# Substitutions in a minibinder against bacterial Xaa-Pro dipeptidase

The target is a bacterial Xaa-Pro dipeptidase.

Target sequence: MGEPTAEDRRIYEVVQKSQEAGEAAVRPGVLSQDVDRAARQIIHDAGYGAHFDNRLGHGIGIAVHEAPNIMAGNTTPLRPGMTFSIEPGIYIPGKLGIRIENIVAVTETGCESMNLSPRELVTIGD

Starting binder sequence: PSHRDYRRVFREVERAFLEGKNPLAVLKKYERKGFSKEELKRRGIEVEYDPERNMWIFEIRASLRQ

Structure prediction before any mutation:
Amino acid sequence: MGEPTAEDRRIYEVVQKSQEAGEAAVRPGVLSQDVDRAARQIIHDAGYGAHFDNRLGHGIGIAVHEAPNIMAGNTTPLRPGMTFSIEPGIYIPGKLGIRIENIVAVTETGCESMNLSPRELVTIGD
Amino acid sequence: PSHRDYRRVFREVERAFLEGKNPLAVLKKYERKGFSKEELKRRGIEVEYDPERNMWIFEIRASLRQ
């Protein structure tokens, strides 16, 4: 990796903002694709849309490939208890890639991080 | 190493991006202090080089930001 640039800072900030926008869109009744659109729009509006070409996230459960996939075309409405990743990224060949991820569960009014208290205590499990 | 220790690593990596400093140099500093690459990855901070696309990829768990 060469000398850091102002664009590297901007890419980091855009991915962070995209991740936050995805979480802010989560609530019961919203379509899975609408969460994707909220996060992806941030990256597209910043001019990096061509560099985010994969799904926003995927379901987390007992099996690795749990629904819902958070992506365009998935019209599954979110329901309380659904758990999935939100992991936008910008990947520029010859430069760098940045991905910021969180795992959330849908609540009655929005979502919450799957990190209990504190956030790194995933092994508590309850 | 504690959750607080890895939050410090995350904050310094983030600060490097935001201040135009080299985030790889930050990670190398912490590796010399005994924060192994494998443990950093397990705790939510991963950096890998993709030789096919000639780029470094940083993957970060947002929960460390708190």
């Amino acid at each position: 990796m060469g000398e850091p640039t102002a664009e590297d800072r901007r890419i980091y900030e855009v991915v962070q903002k995209s991740q936050e926008a995805g979480e802010a869109a989560v609530r019961p009744g919203v379509l899975s694709q609408d969460v994707d659109r909220a996060a992806r729009q941030i990256i597209h509006d910043a001019g990096y849309g061509a560099h985010f070409d994969n799904r926003l996230g995927h379901g987390i459960g007992i099996a690795v490939h749990e629904a819902p996939n958070i992506m365009a075309g998935n019209t599954t409405p979110l329901r309380p208890g659904m758990t999935f990743s939100i992991e936008p990224g910008i990947y520029i060949p010859g430069k760098l890639g940045i991905r910021i991820e969180n795992i959330v569960a849908v609540t009655e009014t929005g979502c919450e991080s799957m990190n209990l208290s504190p956030r790194e205590l995933v092994t508590i499990g309850d | 190493p504690s959750h607080r220790d890895y939050r410090r690593v995350f904050r310094e990596v983030e600060r490097a991006f935001l201040e135009g400093k080299n985030p790889l140099a930050v990670l190398k500093k912490y590796e010399r202090k005994g924060f192994s690459k494998e443990e950093l990855k397990r705790r939510g901070i991963e950096v890998e080089y993709d030789p096919e696309r000639n780029m470094w990829i940083f993957e970060i768990r947002a929960s460390l930001r708190q």

All structures and outcomes here are computed predictions, and none has been measured.

## 1. W56A/I57Y

W56A/I57Y, in the binder's second strand, is predicted to impair binding severely. Ala56 keeps the backbone hydrogen bond to target Gly97 but loses tryptophan's packing against target Met1, while Tyr57 touches the same residues as isoleucine. The missing aromatic ring may be responsible, although the substitutions cannot be judged separately.

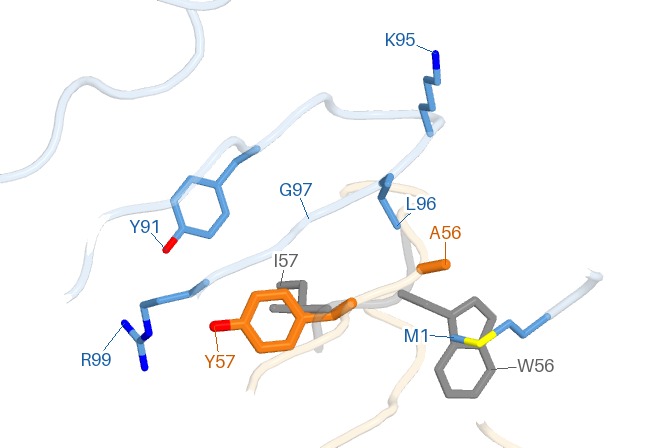
W56A/I57Y near target Met1, Tyr91 and Gly97, with old side chains gray, new ones orange and target residues blue. Here and below, any dashes link polar atoms that lie close in one sampled model; the text goes by what most predictions agree on, which may be fewer bonds.

## 2. N54Q/M55W

N54Q/M55W, in the same strand, is computed to be unfavorable. Binder position 54 loses its backbone hydrogen bond to target Gly94. The bulky Trp55 spreads across target Pro93, Lys95 and Gly97 but leaves Tyr91, suggesting that broader contact need not mean a better fit.

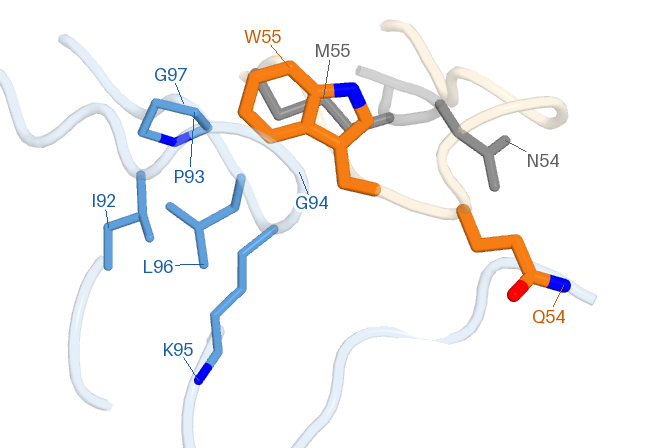
N54Q/M55W near target Ile92 through Gly97, with the old binder overlaid on the new pose.

## 3. F58K/S63A

A large loss of binding is predicted for F58K/S63A. In the parent sequence, strand residue Phe58 rests against target Met1 and pairs with the backbone of target Gly97 and Arg99, whereas loop residue Ser63 makes little contact. The variant cannot be placed reliably, so blaming the change from ring to charge is only an inference.

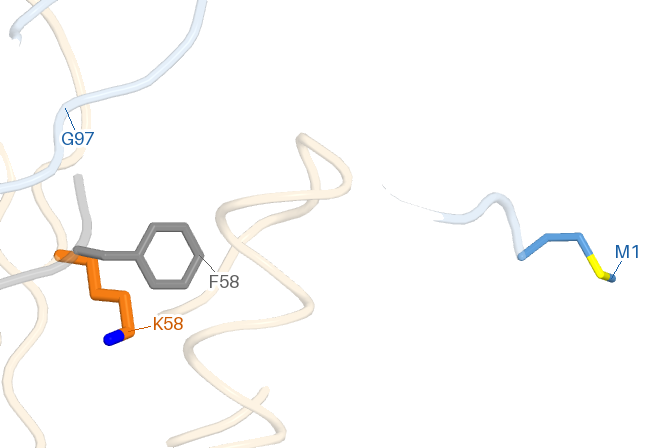
F58K near target Met1 and Gly97.

## 4. M55V/W56Y

M55V/W56Y is predicted to impair binding. In the binder's strand, Met55 packs against target Tyr91, Ile92 and Leu96, of which valine reaches only Leu96. Tyr56 retains its backbone pairing but loses target Met1. Both replacements may be too small to cover this surface.

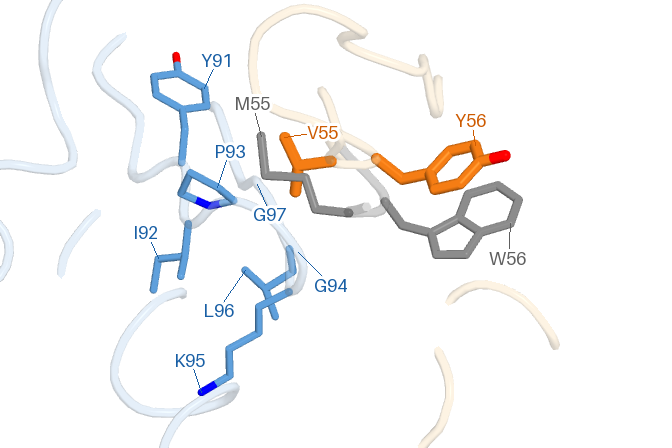
M55V/W56Y beside target Tyr91 through Gly97.

## 5. L18A/K21M

The computed effect of L18A/K21M is unfavorable. Shortening Leu18 in the binder's first helix removes packing against target Tyr12 and Glu13, which a new backbone hydrogen bond to target Arg9 apparently does not replace. Binder loop position 21 only grazes target Pro4 with either side chain.

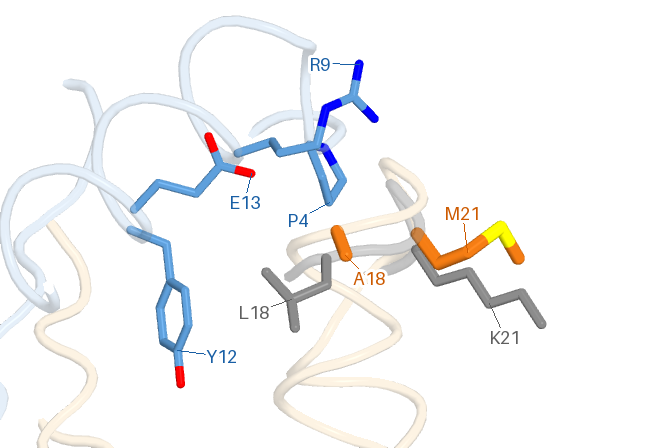
L18A/K21M near target Pro4, Arg9, Tyr12 and Glu13.

## 6. P23D/L64V

Predicted binding is impaired by P23D/L64V. Pro23, in the binder's second helix, lies against target Met1, a nonpolar contact that charged aspartate does not maintain. Loop position 64 remains peripheral. The binder also shifts, and its Glu14 loses both packing and a hydrogen bond with target Tyr12.

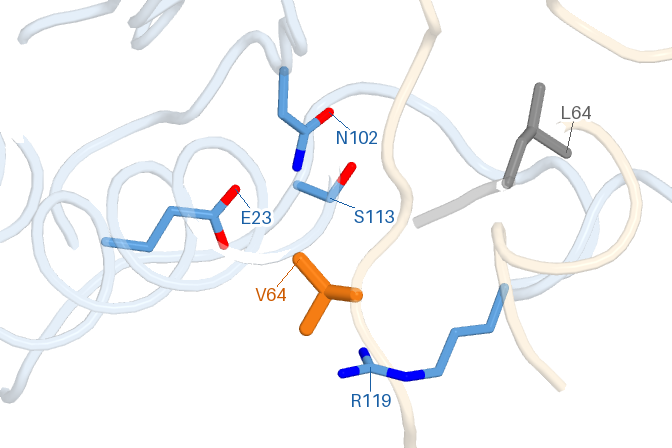
L64V near target Asn102, Ser113 and Arg119, with the old binder overlaid on the new pose.

## 7. L18M/L64P

L18M/L64P is computed to be unfavorable. Binder Met18 keeps leucine's partners, and Pro64 gains packing against target Ser113 and Asn115. Elsewhere, binder Asn22 and Arg65 part from target Pro4 and Gln16, respectively. Contacts at the substituted sites do not explain the result.

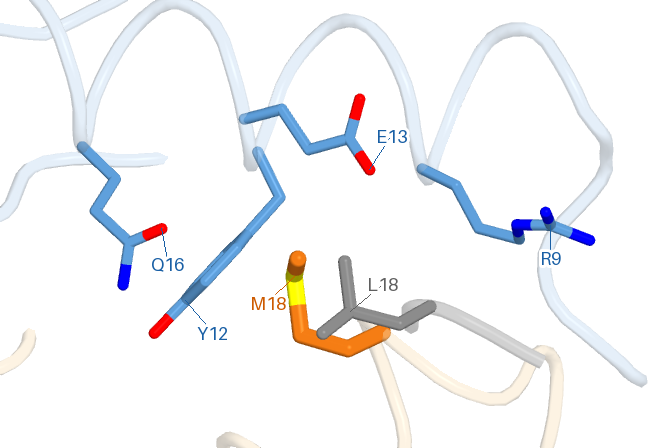
L18M near target Arg9, Tyr12, Glu13 and Gln16.

## 8. R43D/M55I

R43D/M55I is computed to be strongly unfavorable. Asp43, in the binder's third helix, gains a salt bridge to target Arg119. However, Ile55 trades target Ile92 for other neighbors, and binder Asn54 loses its backbone bond to target Gly94. A branched side chain may fit here less well than flexible methionine.

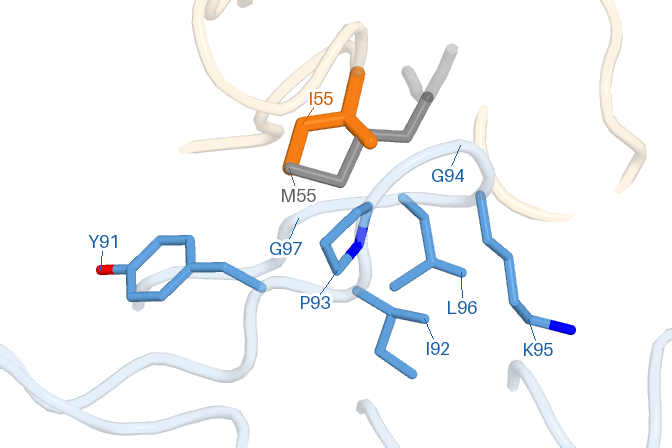
M55I beside target Tyr91 through Gly97.

## 9. G20W/L24F

G20W/L24F is predicted to impair binding greatly. Trp20, in a binder loop, settles against target Pro4, but Phe24 in the second helix loses leucine's contact with target Met1. Binder Phe17 also separates from target Tyr12, so the added bulk may disturb how the helices sit.

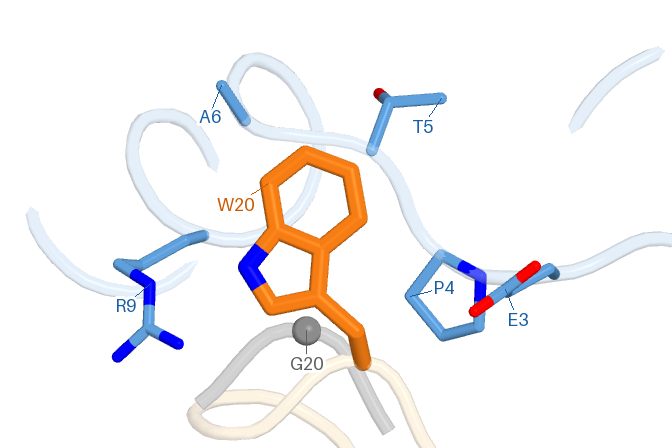
G20W near target Glu3, Pro4 and Arg9.

## 10. L24V/N54G

The prediction for L24V/N54G is unfavorable. Neither new binder residue holds a lasting contact: Val24 loses target Met1, and Gly54 loses the backbone bond to target Gly94. Valine's shorter reach and glycine's flexibility are both plausible causes. The starting design remains the parent sequence.

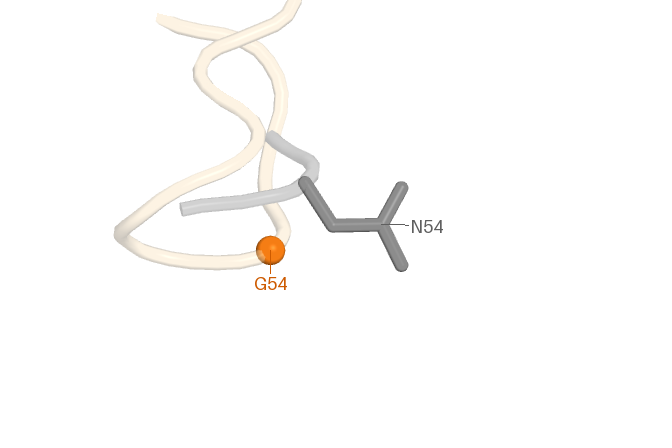
N54G with the old binder overlaid on the new pose and no target residue near enough to draw.

## 11. F10Y/S63N

F10Y/S63N is predicted to improve binding. Binder Ser63 only brushes the target, whereas the longer Asn63 forms a hydrogen bond to the backbone of target Leu116. Tyr10, in the first helix, stays marginal, and binder Arg61 gains packing against target Leu121. These new contacts may explain the gain, though neither substitution is tested alone. This variant becomes the parent sequence.

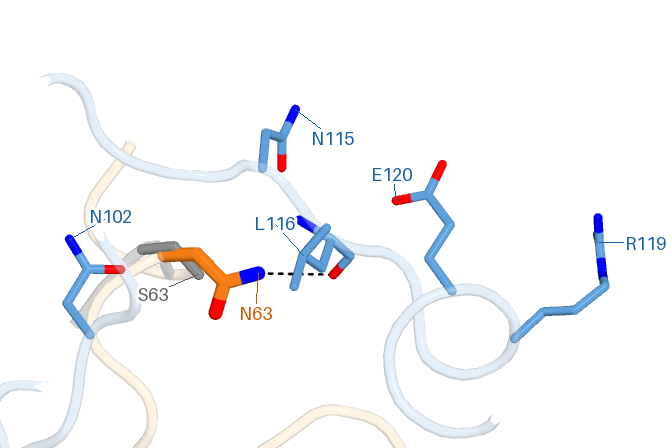
S63N near target Asn102, Asn115 and Leu116.

## 12. E59D/R65I

Against the new parent sequence, E59D/R65I is computed to be highly unfavorable. Binder strand residue Asp59 keeps the salt bridge to target Arg99 but lies near target Glu101, where like charges may repel. In the binder's terminal loop, Ile65 cannot reproduce arginine's hydrogen bond to target Gln19 or salt bridge to target Glu20.

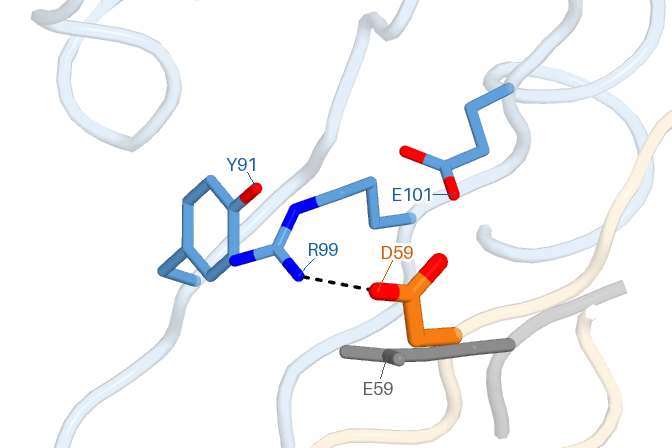
E59D near target Tyr91, Arg99 and Glu101.

## 13. F17W/I60V

Predicted binding is sharply impaired by F17W/I60V. Binder Trp17 keeps target Tyr12 and Ile98 and adds Leu96, while Val60 preserves strand pairing and touches target Ile100. Yet binder Glu14, Leu18 and Asn22 lose target Gln16, Glu13 and Pro4, respectively, perhaps because the larger ring displaces the first helix.

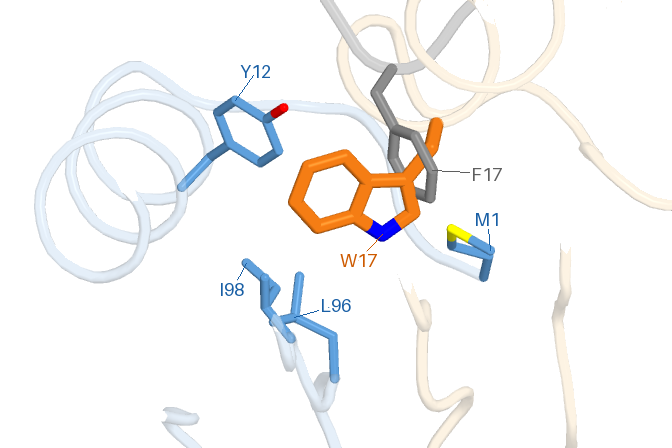
F17W near target Tyr12, Leu96 and Ile98, with the old binder overlaid on the new pose.

## 14. L24A/R61L

L24A/R61L is computed to be very unfavorable. Binder Ala24 loses target Met1, as valine and phenylalanine do. On the binder's strand, Leu61 meets target Glu101 instead of Leu121, and Glu59 approaches target Glu87 and Glu101. Removing arginine's positive charge may leave these acids poorly balanced.

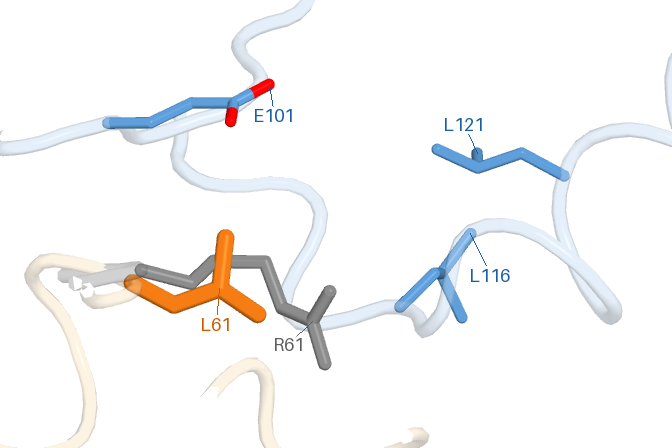
R61L near target Glu101, Leu116 and Leu121.

## 15. N22H/E59Q

N22H/E59Q is predicted to impair binding severely. Binder loop residue His22 still contacts target Pro4. Neutral Gln59 forms hydrogen bonds to target Arg99 and Glu101 but gives up the salt bridge. The binder shifts, and its Pro23 and Phe58 lose target Met1, suggesting that the charge pair helps position it.

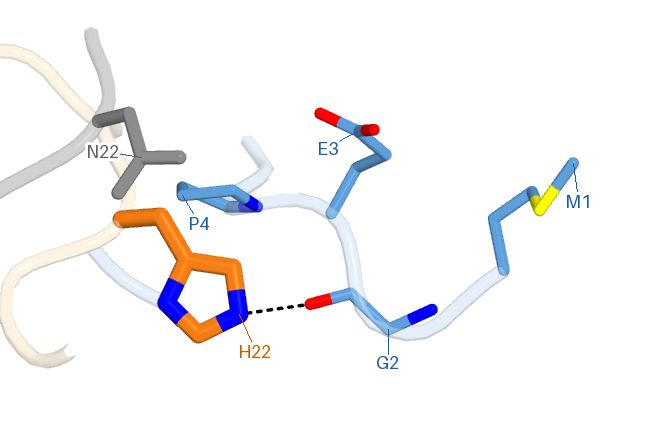
N22H beside target Met1 through Pro4.

## 16. N54P/R61F

A strongly unfavorable effect is computed for N54P/R61F. Binder Pro54 retains its backbone bond to target Gly94, but the adjacent Arg53 loses its own. Phe61 exchanges target Leu121 for Glu101 and Ile103. As with R61L, binder Glu59 ends up near target Glu87 and Glu101, so repulsion may contribute.

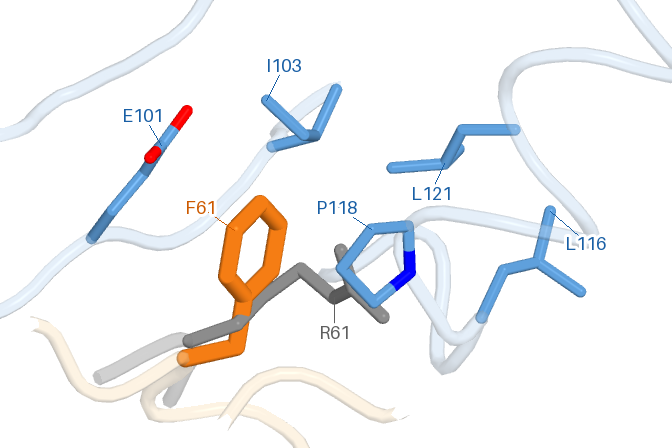
R61F near target Glu101, Ile103 and Leu121.

## 17. R53M/A62F

R53M/A62F, in the loops flanking the binder's second strand, is predicted to impair binding. Met53 keeps the contacts with target Pro93 and Gly94, and Phe62 keeps those with target Glu101 and Asn102. These unchanged contacts offer no explanation.

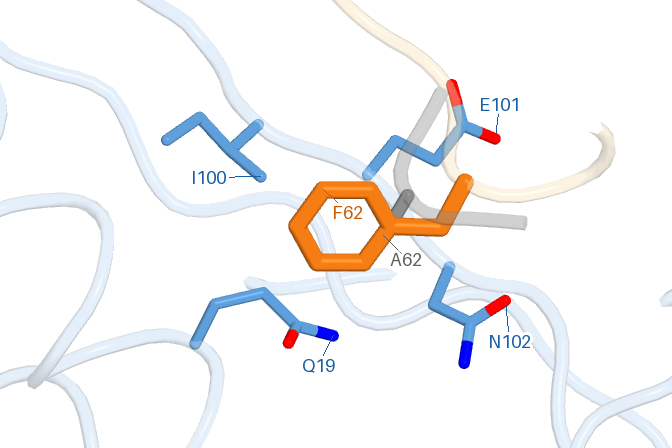
A62F near target Gln19, Glu101 and Asn102.

## 18. R43N/I60L

R43N/I60L is computed to be favorable. Binder Asn43 rests against target Pro118 as arginine does, and Leu60 preserves the backbone bonds to target Arg99 and Glu101. Binder Arg65 loses its salt bridge to target Glu20, so the contacts do not account for the gain. Both substitutions are carried forward.

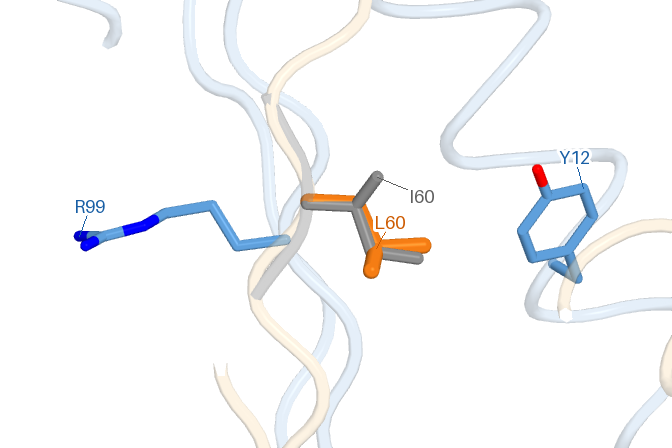
I60L near target Tyr12 and Arg99.

## The resulting design and its interface

The best design carries F10Y/R43N/I60L/S63N and is predicted to bind far better than the starting design, with a confidently modelled interface.

Final binder sequence: PSHRDYRRVYREVERAFLEGKNPLAVLKKYERKGFSKEELKRNGIEVEYDPERNMWIFELRANLRQ

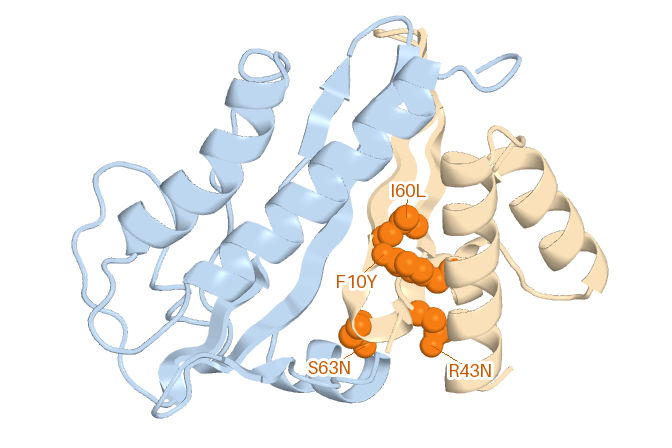
The final complex, with the target pale blue, the binder pale orange and the side chains of F10Y/R43N/I60L/S63N as orange spheres.

The predictions favor a binder whose residues 53 to 62 pair, backbone to backbone, with target Gly94, Gly97, Arg99 and Glu101. Along this binder segment, they favor flexible Met55 against target Tyr91, Ile92 and Leu96, and aromatic Trp56 and Phe58 against target Met1. Charge appears to matter as well, with binder Glu59 bridging to target Arg99 and binder Arg61 lying beside target Glu101.

In the binder's helices, the favored arrangement has nonpolar Pro23 and Leu24 covering target Met1, while hydrogen-bonding Glu14 and hydrophobic Phe17 and Leu18 surround target Tyr12. The predicted gains come from paired substitutions that preserve this core. Individual credit remains uncertain, and the hydrogen bond from binder Asn63 is not among the final design's main contacts.

Because every variant changes two residues, the cautions are also inferences. The predictions favor avoiding smaller or charged residues around target Met1, extra bulk at binder positions 17 and 24, branched or bulky replacements for Met55, disturbance of the backbone near Asn54, and shortening or neutralizing Glu59 and Arg61.